Scientist: The target is an archaeal prefoldin alpha subunit: MASEELNQMAAQMQQMQQQAQAVANQLDAMQQSADELYATIETLKNLKAAKNRVMLPLGSGVYASSKAIETQKVLVNIGAGIVDERAASEAQELLEKRLKTILSAITKGQEALAQLNARMEALDSDARKMIRDMGAQPPEQ

The starting nanobody, numbered sequentially rather than by an antibody scheme, is: DVQLQASGGGSVQAGGSLRLSCVASQNISNARSIGWYRQVPGSQRERVALIVRKIIIYAGSVEGRFTISRDNAKNSIYLQMNNLKPEDSAVYYCRALYSSDYWGQGTQVTVSS

This is the structural model for those sequences.
Amino acid sequence: MASEELNQMAAQMQQMQQQAQAVANQLDAMQQSADELYATIETLKNLKAAKNRVMLPLGSGVYASSKAIETQKVLVNIGAGIVDERAASEAQELLEKRLKTILSAITKGQEALAQLNARMEALDSDARKMIRDMGAQPPEQ
Amino acid sequence: DVQLQASGGGSVQAGGSLRLSCVASQNISNARSIGWYRQVPGSQRERVALIVRKIIIYAGSVEGRFTISRDNAKNSIYLQMNNLKPEDSAVYYCRALYSSDYWGQGTQVTVSS
Repeated sequence: MASEELNQMAAQMQQMQQQAQAVANQLDAMQQSADELYATIETLKNLKAAKNRVMLPLGSGVYASSKAIETQKVLVNIGAGIVDERAASEAQELLEKRLKTILSAITKGQEALAQLNARMEALDSDARKMIRDMGAQPPEQ
Repeated sequence: DVQLQASGGGSVQAGGSLRLSCVASQNISNARSIGWYRQVPGSQRERVALIVRKIIIYAGSVEGRFTISRDNAKNSIYLQMNNLKPEDSAVYYCRALYSSDYWGQGTQVTVSS
């Protein structure tokens, strides 16, 4: 009876540990996507200044210098491989909406991970108590 | 929290060169942008050089005289300043943007004519 319960607790713990790892991996991927969105938004904000000189990488450590970049309009992938021309302010708003969505998903993932961790701690506490209680019981027969 | 330690300022005659350094307490490869700003008393901070993603942006006022670079292994950000002019005199601040903005304490650059 107690040995079967400990085996079930161990199996349940292993399952929760695997689930927690999957959520943590998803959180890492979503955080990387959020960081990319933040960086793109920062770029759009800083390209608006009229007197900037921009160095564009061509690869292999080579850069092209631009004295003026078209900053009123940009091309945006709006889904399904479709690229559309948008005002830079509209592109920034689109990216901020995408960012809001992914931040919400990150929050939900963090809550799920916290719930899994809490459940694993409770299960560990129950298992430790059961082991102590087994050690306190007198031998049968 | 990220701490940024700026150094390398000093006094130099016009036409001279200085190299500013900024050491970060965290991995700068994780920063969304890194850069150098400068401020003259009574004015707002002015962006001098910025790296965001793979793009480098320089203020027009530094026109090929300044070069921003980074060394991820040393968590360091650099600004090589050549052919300095009196109007380049300012306190120079390094900046790193992660989830929040972090600023160095500043290093004074003074260019005498």

Where do they meet?

Colleague: On a target helix carrying Asp35, Tyr38, Ala39, Glu42, Thr43 and Asn46, then a loop, and strand residues Val54 to Pro57 and Tyr63. The binder's CDR1 and CDR3 face the helix, while CDR2 spans helix and strand. All structures and outcomes here are computed, with no experimental confirmation.

Scientist: What's the likely effect of I57N/R95Y?

Colleague: Likely a large loss in binding. The binder's Ile57 in CDR2 packs against target Asn46, Asn52 and Val54, and Arg95 in CDR3 forms a salt bridge with target Glu42. The mutant has no reliable pose, but losing both hydrophobic packing and a charge pair could explain it.

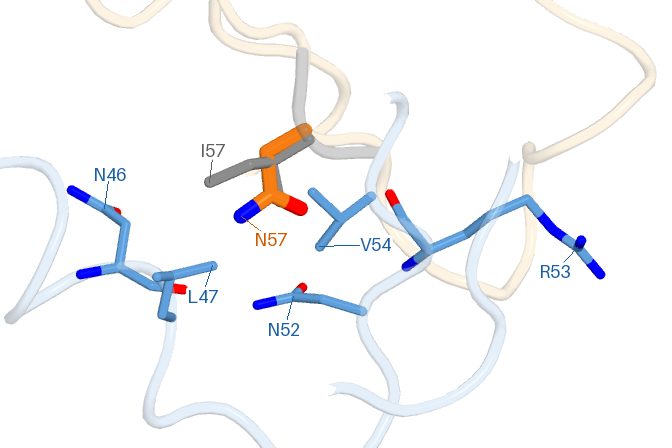
I57N overlaid on the earlier pose near target Asn46, Asn52 and Val54, with the old side chain gray, the new orange and the target blue. These views use one predicted model apiece and draw its polar contacts as dashes; the discussion ignores those that don't recur across predictions.

Scientist: How should S33Y/I56L rank against the best design so far?

Colleague: Below it, by prediction. The binder's Ser33 hydrogen-bonds to target Glu42, where tyrosine may be too bulky. Its Ile56 pairs backbones with target Met55 and rests on Tyr63, and leucine branches differently. The mutant's placement is uncertain, so neither swap can be singled out.

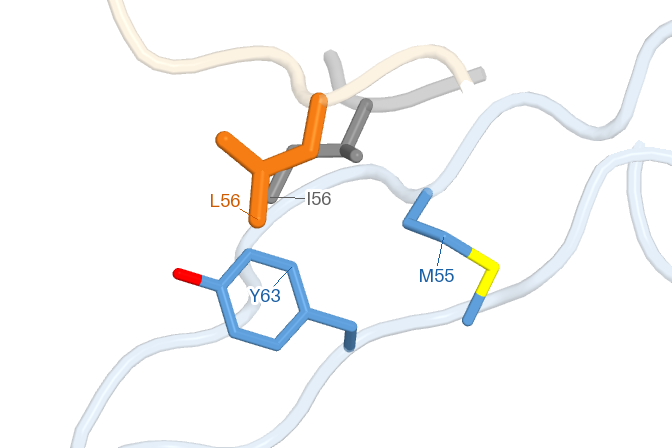
I56L beside target Met55 and Tyr63.

Scientist: I need to at least match the best design so far. Does R32W/K54M clear that bar?

Colleague: No, it is predicted to fall short, with no dependable pose. Tryptophan cannot reproduce binder Arg32's salt bridge to target Asp35, and methionine replaces the lysine lying against target Pro57. Shedding two positive charges near an acidic helix may hurt.

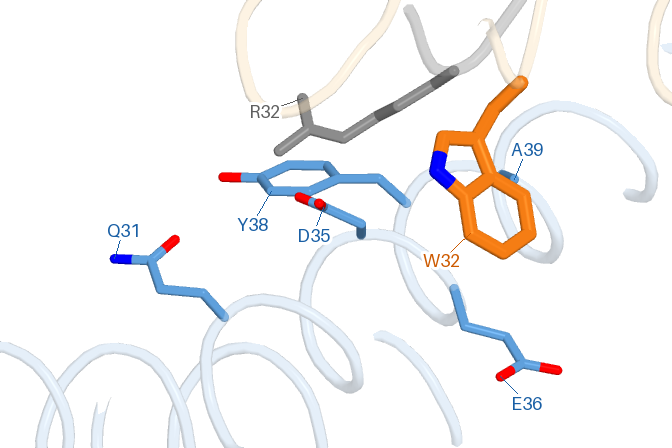
R32W near target Asp35 and Tyr38.

Scientist: Should I expect R32K/S33D/V52A/I57V to leave binding intact, or change it?

Colleague: Change it for the worse, in the prediction. Lysine keeps the charge, but the binder's new Asp33 could repel target Glu42. Alanine also trims binder Val52, which covers target Ala39, Glu42 and Thr43, and valine shortens Ile57. With no settled pose, these remain inferences.

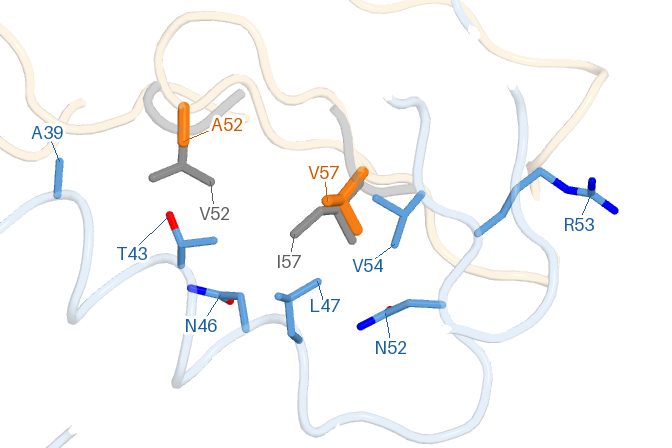
I57V and V52A overlaid on the earlier pose near target Ala39, Thr43, Asn46 and Val54.

Scientist: What would L50Y/V52R/I56M/Y58D do?

Colleague: Likely weaken binding greatly. All four are in CDR2, where Leu50 touches target Asn46, and Tyr58 lies on target Met55 and bonds to the backbone of target Arg53. Arginine may crowd Val52's spot on the helix, and aspartate gives up the aromatic ring, though no clear pose emerges to check.

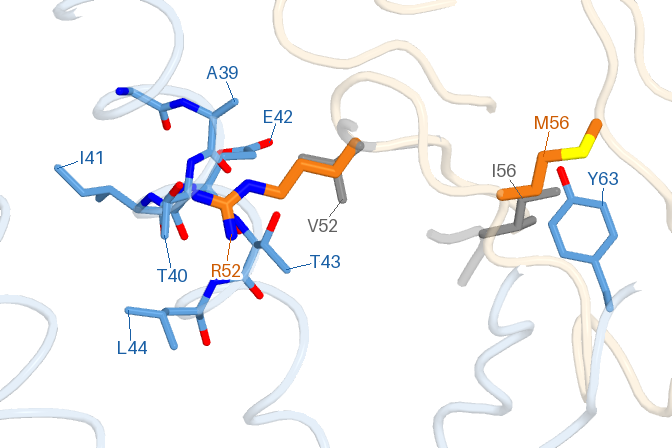
I56M and V52R overlaid on the earlier pose near target Ala39, Glu42, Thr43 and Tyr63.

Scientist: Where does R32I/S33D/I57V rank?

Colleague: Far below the best design so far in predicted binding, and without a trustworthy pose. CDR1 loses its positive partner for target Asp35 and gains a negative charge by Glu42, plausibly a poor match for this helix. The smaller Val57 may also pack less well.

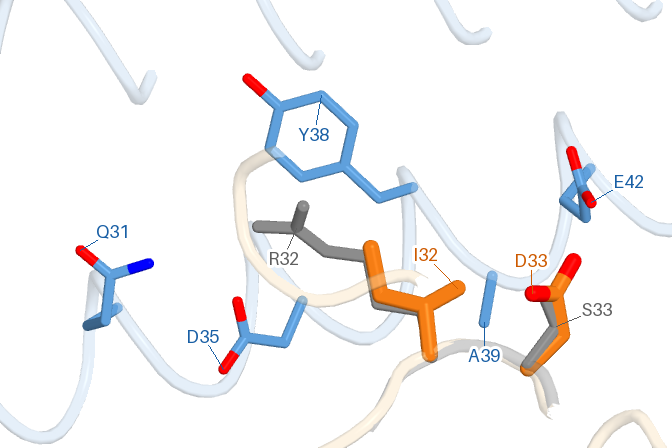
R32I and S33D overlaid on the earlier pose near target Asp35, Tyr38 and Glu42.

Scientist: Does R32H/L50Q/I56T/R95Y at least equal the best design so far?

Colleague: No, its predicted binding is weaker. It removes the arginines paired with target Asp35 and Glu42, and puts polar side chains where hydrophobic ones meet target Asn46 and Met55. Any of these might matter, as the pose is unresolved.

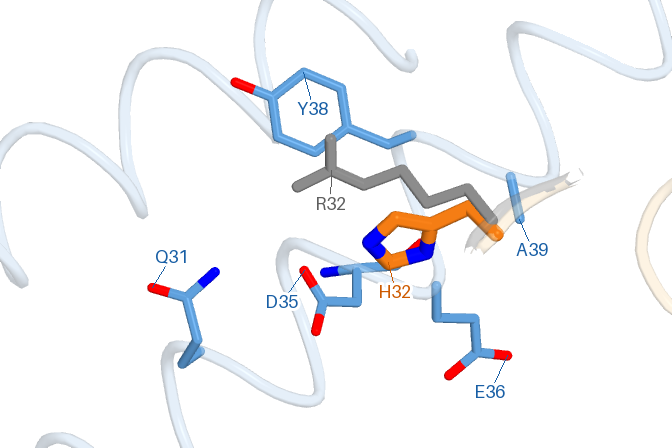
R32H overlaid on the earlier pose near target Asp35 and Tyr38.

Scientist: Would R32H/V52S preserve binding or alter it?

Colleague: It is expected to weaken it. Histidine is shorter than arginine and mostly neutral, a poorer partner for target Asp35, while serine offers less surface to target Ala39, Glu42 and Thr43. The mutant isn't placed reliably enough to separate the two.

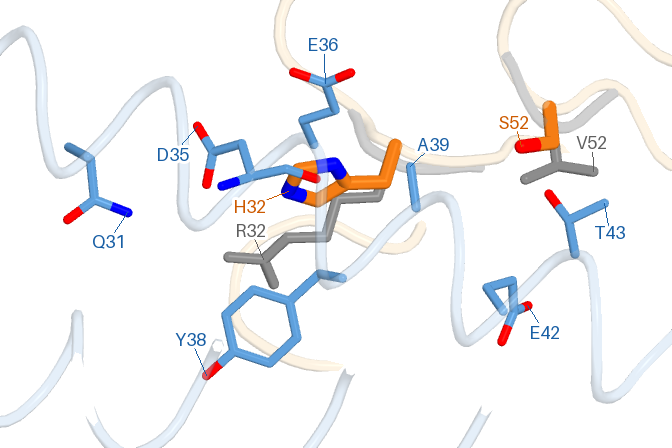
R32H and V52S overlaid on the earlier pose near target Asp35, Ala39, Glu42 and Thr43.

Scientist: What's the likely effect of S33F/I55K/L97N?

Colleague: Likely a loss in binding. Phenylalanine cannot make binder Ser33's hydrogen bond, lysine brings charge to where binder Ile55 meets the hydrophobic target Leu56, and asparagine replaces CDR3's Leu97 against target Glu42. The new contacts can't be predicted with confidence.

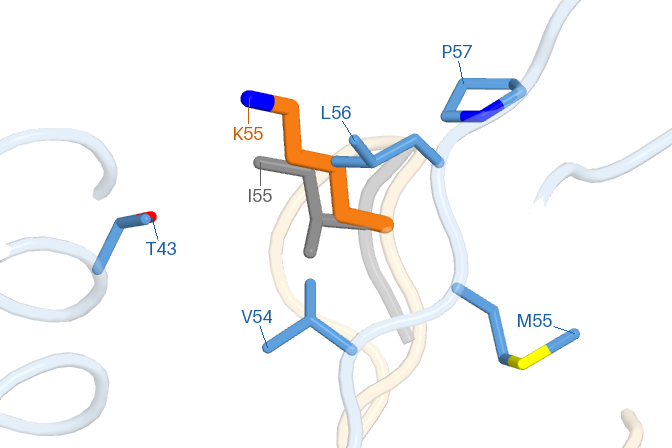
I55K overlaid on the earlier pose near target Val54, Leu56 and Pro57.

Scientist: How does R32K/L50S/R53G/I56F compare with the best design so far?

Colleague: It is predicted to rank far below. Glycine erases binder Arg53's salt bridge to target Glu36 and its packing on Ala39. Serine shrinks the side chain facing target Asn46, and phenylalanine adds bulk by target Met55. Lacking a firm pose, I can't apportion the loss.

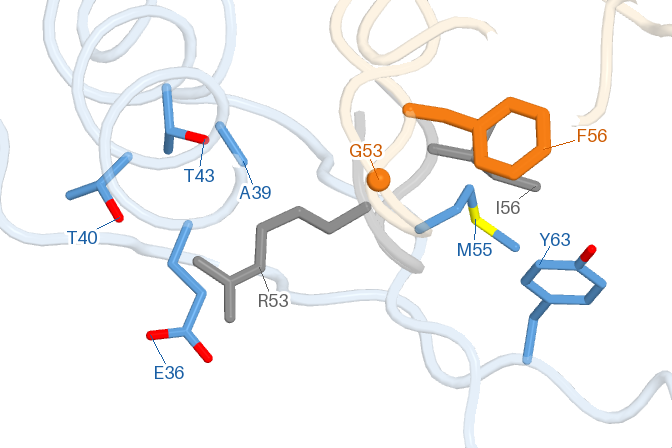
I56F and R53G near target Glu36, Ala39, Met55 and Tyr63.

Scientist: Is S33N/V52I at least as good as the best design so far?

Colleague: No, the prediction falls short. Both swaps enlarge binder residues that touch target Glu42, so together they may crowd the helix. That is a guess, since the pose is uncertain.

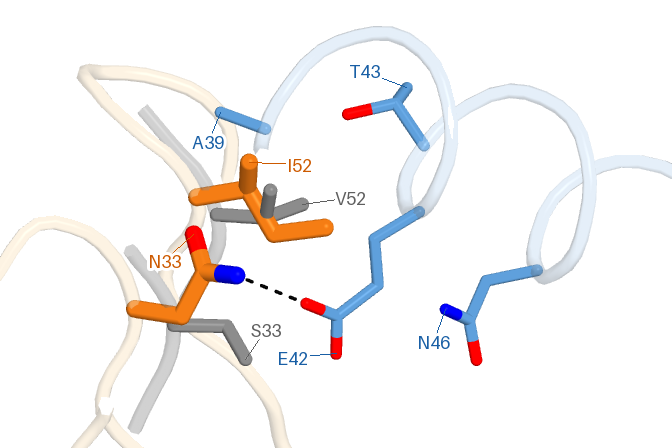
V52I and S33N near target Ala39, Glu42, Thr43 and Asn46.

Scientist: Should I expect I56M/Y98L to change binding?

Colleague: Yes, for the better by prediction, and it becomes the best design so far. The binder's Met56 keeps the backbone bond to target Met55 and the packing on Met55 and Tyr63, while position 98 in CDR3 has no steady contact before or after. Binder Arg53 gains a bond to target Glu36's backbone, but Arg32's salt bridge and a backbone bond from Gly60 disappear. The contacts don't really explain the gain.

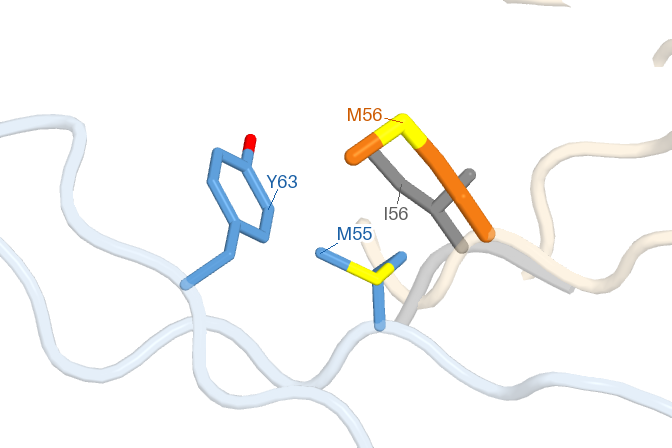
I56M beside target Met55 and Tyr63.

Scientist: Building on that, what would S33N/R53H/K54G/S99R do?

Colleague: Likely strengthen binding greatly, so all four carry forward. The binder's Asn33 trades serine's bond to target Glu42 for bonds to Thr43 and the Ala39 backbone. His53 gives up arginine's links to target Glu36 and Thr40, but packs on Ala39 and Thr43 and hydrogen-bonds to the latter. Gly54 only grazes the target, while Arg99 reaches Gln31 and forms a salt bridge with Asp35, where serine had no steady contact.

The polar network around target Thr43 and the new charge pair may both help. Asn33 also appeared in a losing mutant, so its context probably matters.

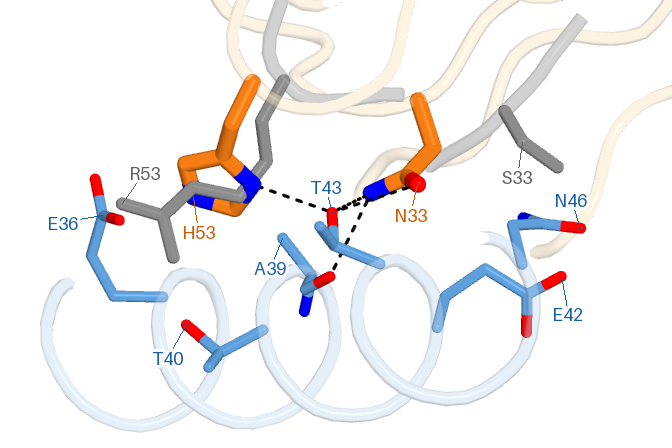
R53H and S33N near target Glu36, Ala39, Glu42 and Thr43.

Scientist: Where should G54K/L97Y/R99S rank against this design?

Colleague: Far below it, as predicted. The binder's Lys54 makes as little contact as glycine. Tyr97 keeps leucine's contact with target Glu42 but not Tyr38, and Ser99 lets go of Gln31 and Asp35. Binder Asn33 also switches from target Ala39 and Thr43 back to Glu42. Undoing those recent contacts probably contributes.

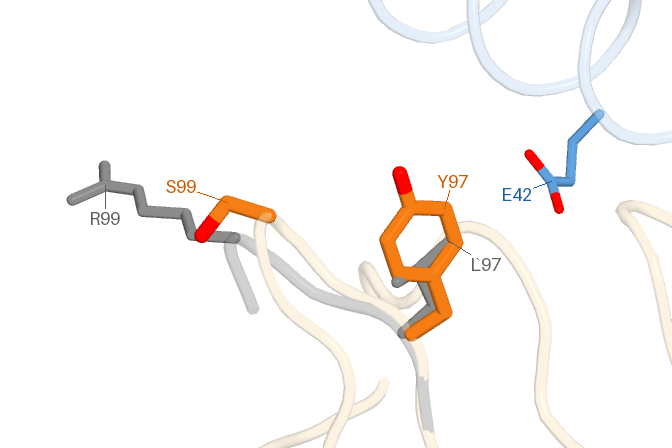
L97Y and R99S near target Glu42, with the earlier binder overlaid on the new pose.

Scientist: Does I55L/Y58N/L97A/R99K match or beat the best design so far?

Colleague: No, it is predicted to fall far short, with no secure pose. Binder Ile55 now sits among target Leu47, Val54 and Leu56, where leucine may fit differently, whereas Tyr58 hardly makes contact. Alanine cuts back the packing on target Tyr38 and Glu42, and lysine may not reach Asp35 as arginine does.

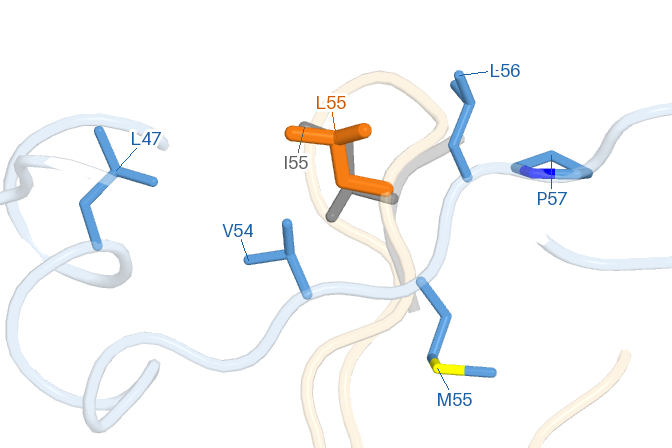
I55L near target Leu47, Val54 and Leu56.

Scientist: Would V52P/A59I/L97M/R99S leave binding intact?

Colleague: No, a sharp decline is predicted. Proline may distort CDR2 where Val52 meets target Thr43, Asn46 and Leu47, and serine again removes the partner for target Asp35. Isoleucine adds bulk at the interface edge by target Asn52, and methionine reshapes the contact with Tyr38 and Glu42. No convincing pose tells these apart.

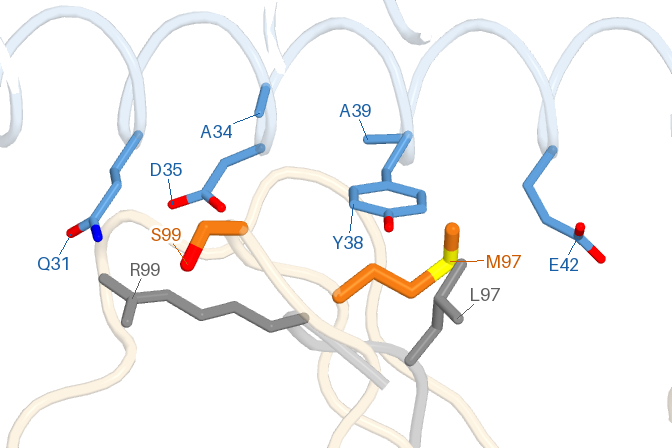
L97M and R99S near target Asp35, Tyr38 and Glu42.

Scientist: What's the likely effect of R32K/V52S/L97K?

Colleague: Likely a gain in binding, and the swaps are kept. The binder's Lys32 packs on target Ala39 as arginine did. Ser52 stays against target Thr43 and exchanges valine's packing on Asn46 and Leu47 for a hydrogen bond to Asn46, which binder Asn33 now bonds to as well. Lys97 lies against target Glu42, a suitable charge though without a salt bridge, and Arg99 takes over its contact with Tyr38.

The extra hydrogen bonds may explain the gain. R32K and V52S each appeared in earlier losing mutants, so neither is a general fix.

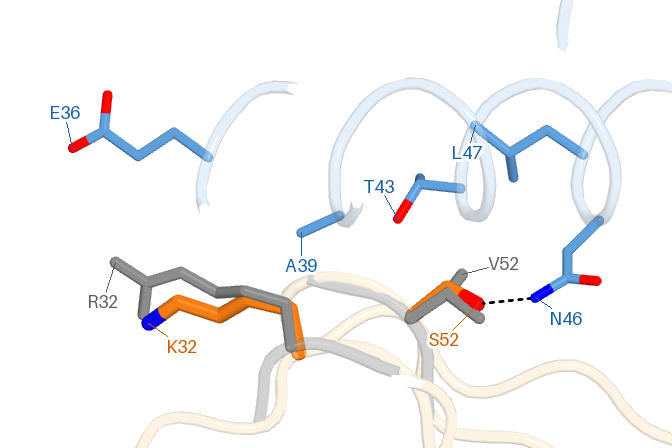
V52S and R32K near target Ala39, Thr43 and Asn46.

Scientist: Which design is best overall?

Colleague: That one, carrying R32K/S33N/V52S/R53H/K54G/I56M/L97K/Y98L/S99R. It is predicted to bind far better than the start, with moderate confidence in its interface: DVQLQASGGGSVQAGGSLRLSCVASQNISNAKNIGWYRQVPGSQRERVALISHGIMIYAGSVEGRFTISRDNAKNSIYLQMNNLKPEDSAVYYCRAKLRSDYWGQGTQVTVSS

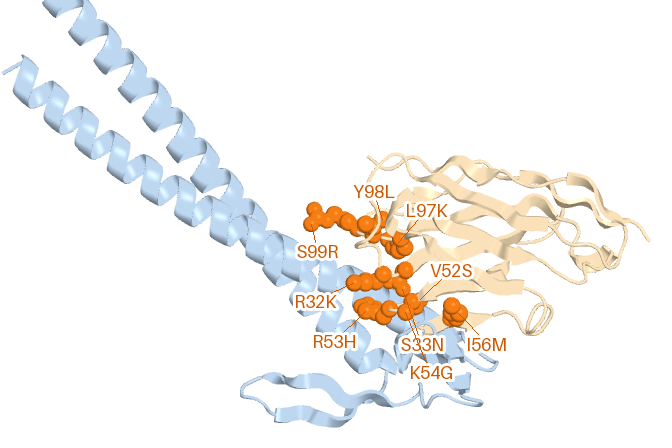
The final complex, with the target pale blue, the binder pale orange and side chains that differ from the start as orange spheres.

Scientist: So what does this target want from a binder?

Colleague: The predictions favor compact hydrogen-bonding side chains against target Ala39, Thr43 and Asn46, supplied together by binder Asn33, Ser52 and His53. They favor positive charge along the acidic helix, with binder Arg95 paired to target Glu42, Lys97 beside it and Arg99 on Tyr38. They also favor hydrophobic CDR2 residues: Ile55 against target Leu47, Val54 and Leu56, Met56 on target Met55 and Tyr63 with its backbone paired, and Leu50 and Ile57 on target Asn46.

They disfavor aspartate or aromatic rings at binder position 33, larger side chains or proline at 52, polar replacements at 50, 55 and 57, and giving up Arg95 or Arg99. Every swap came with others, so these preferences are inferred from combinations.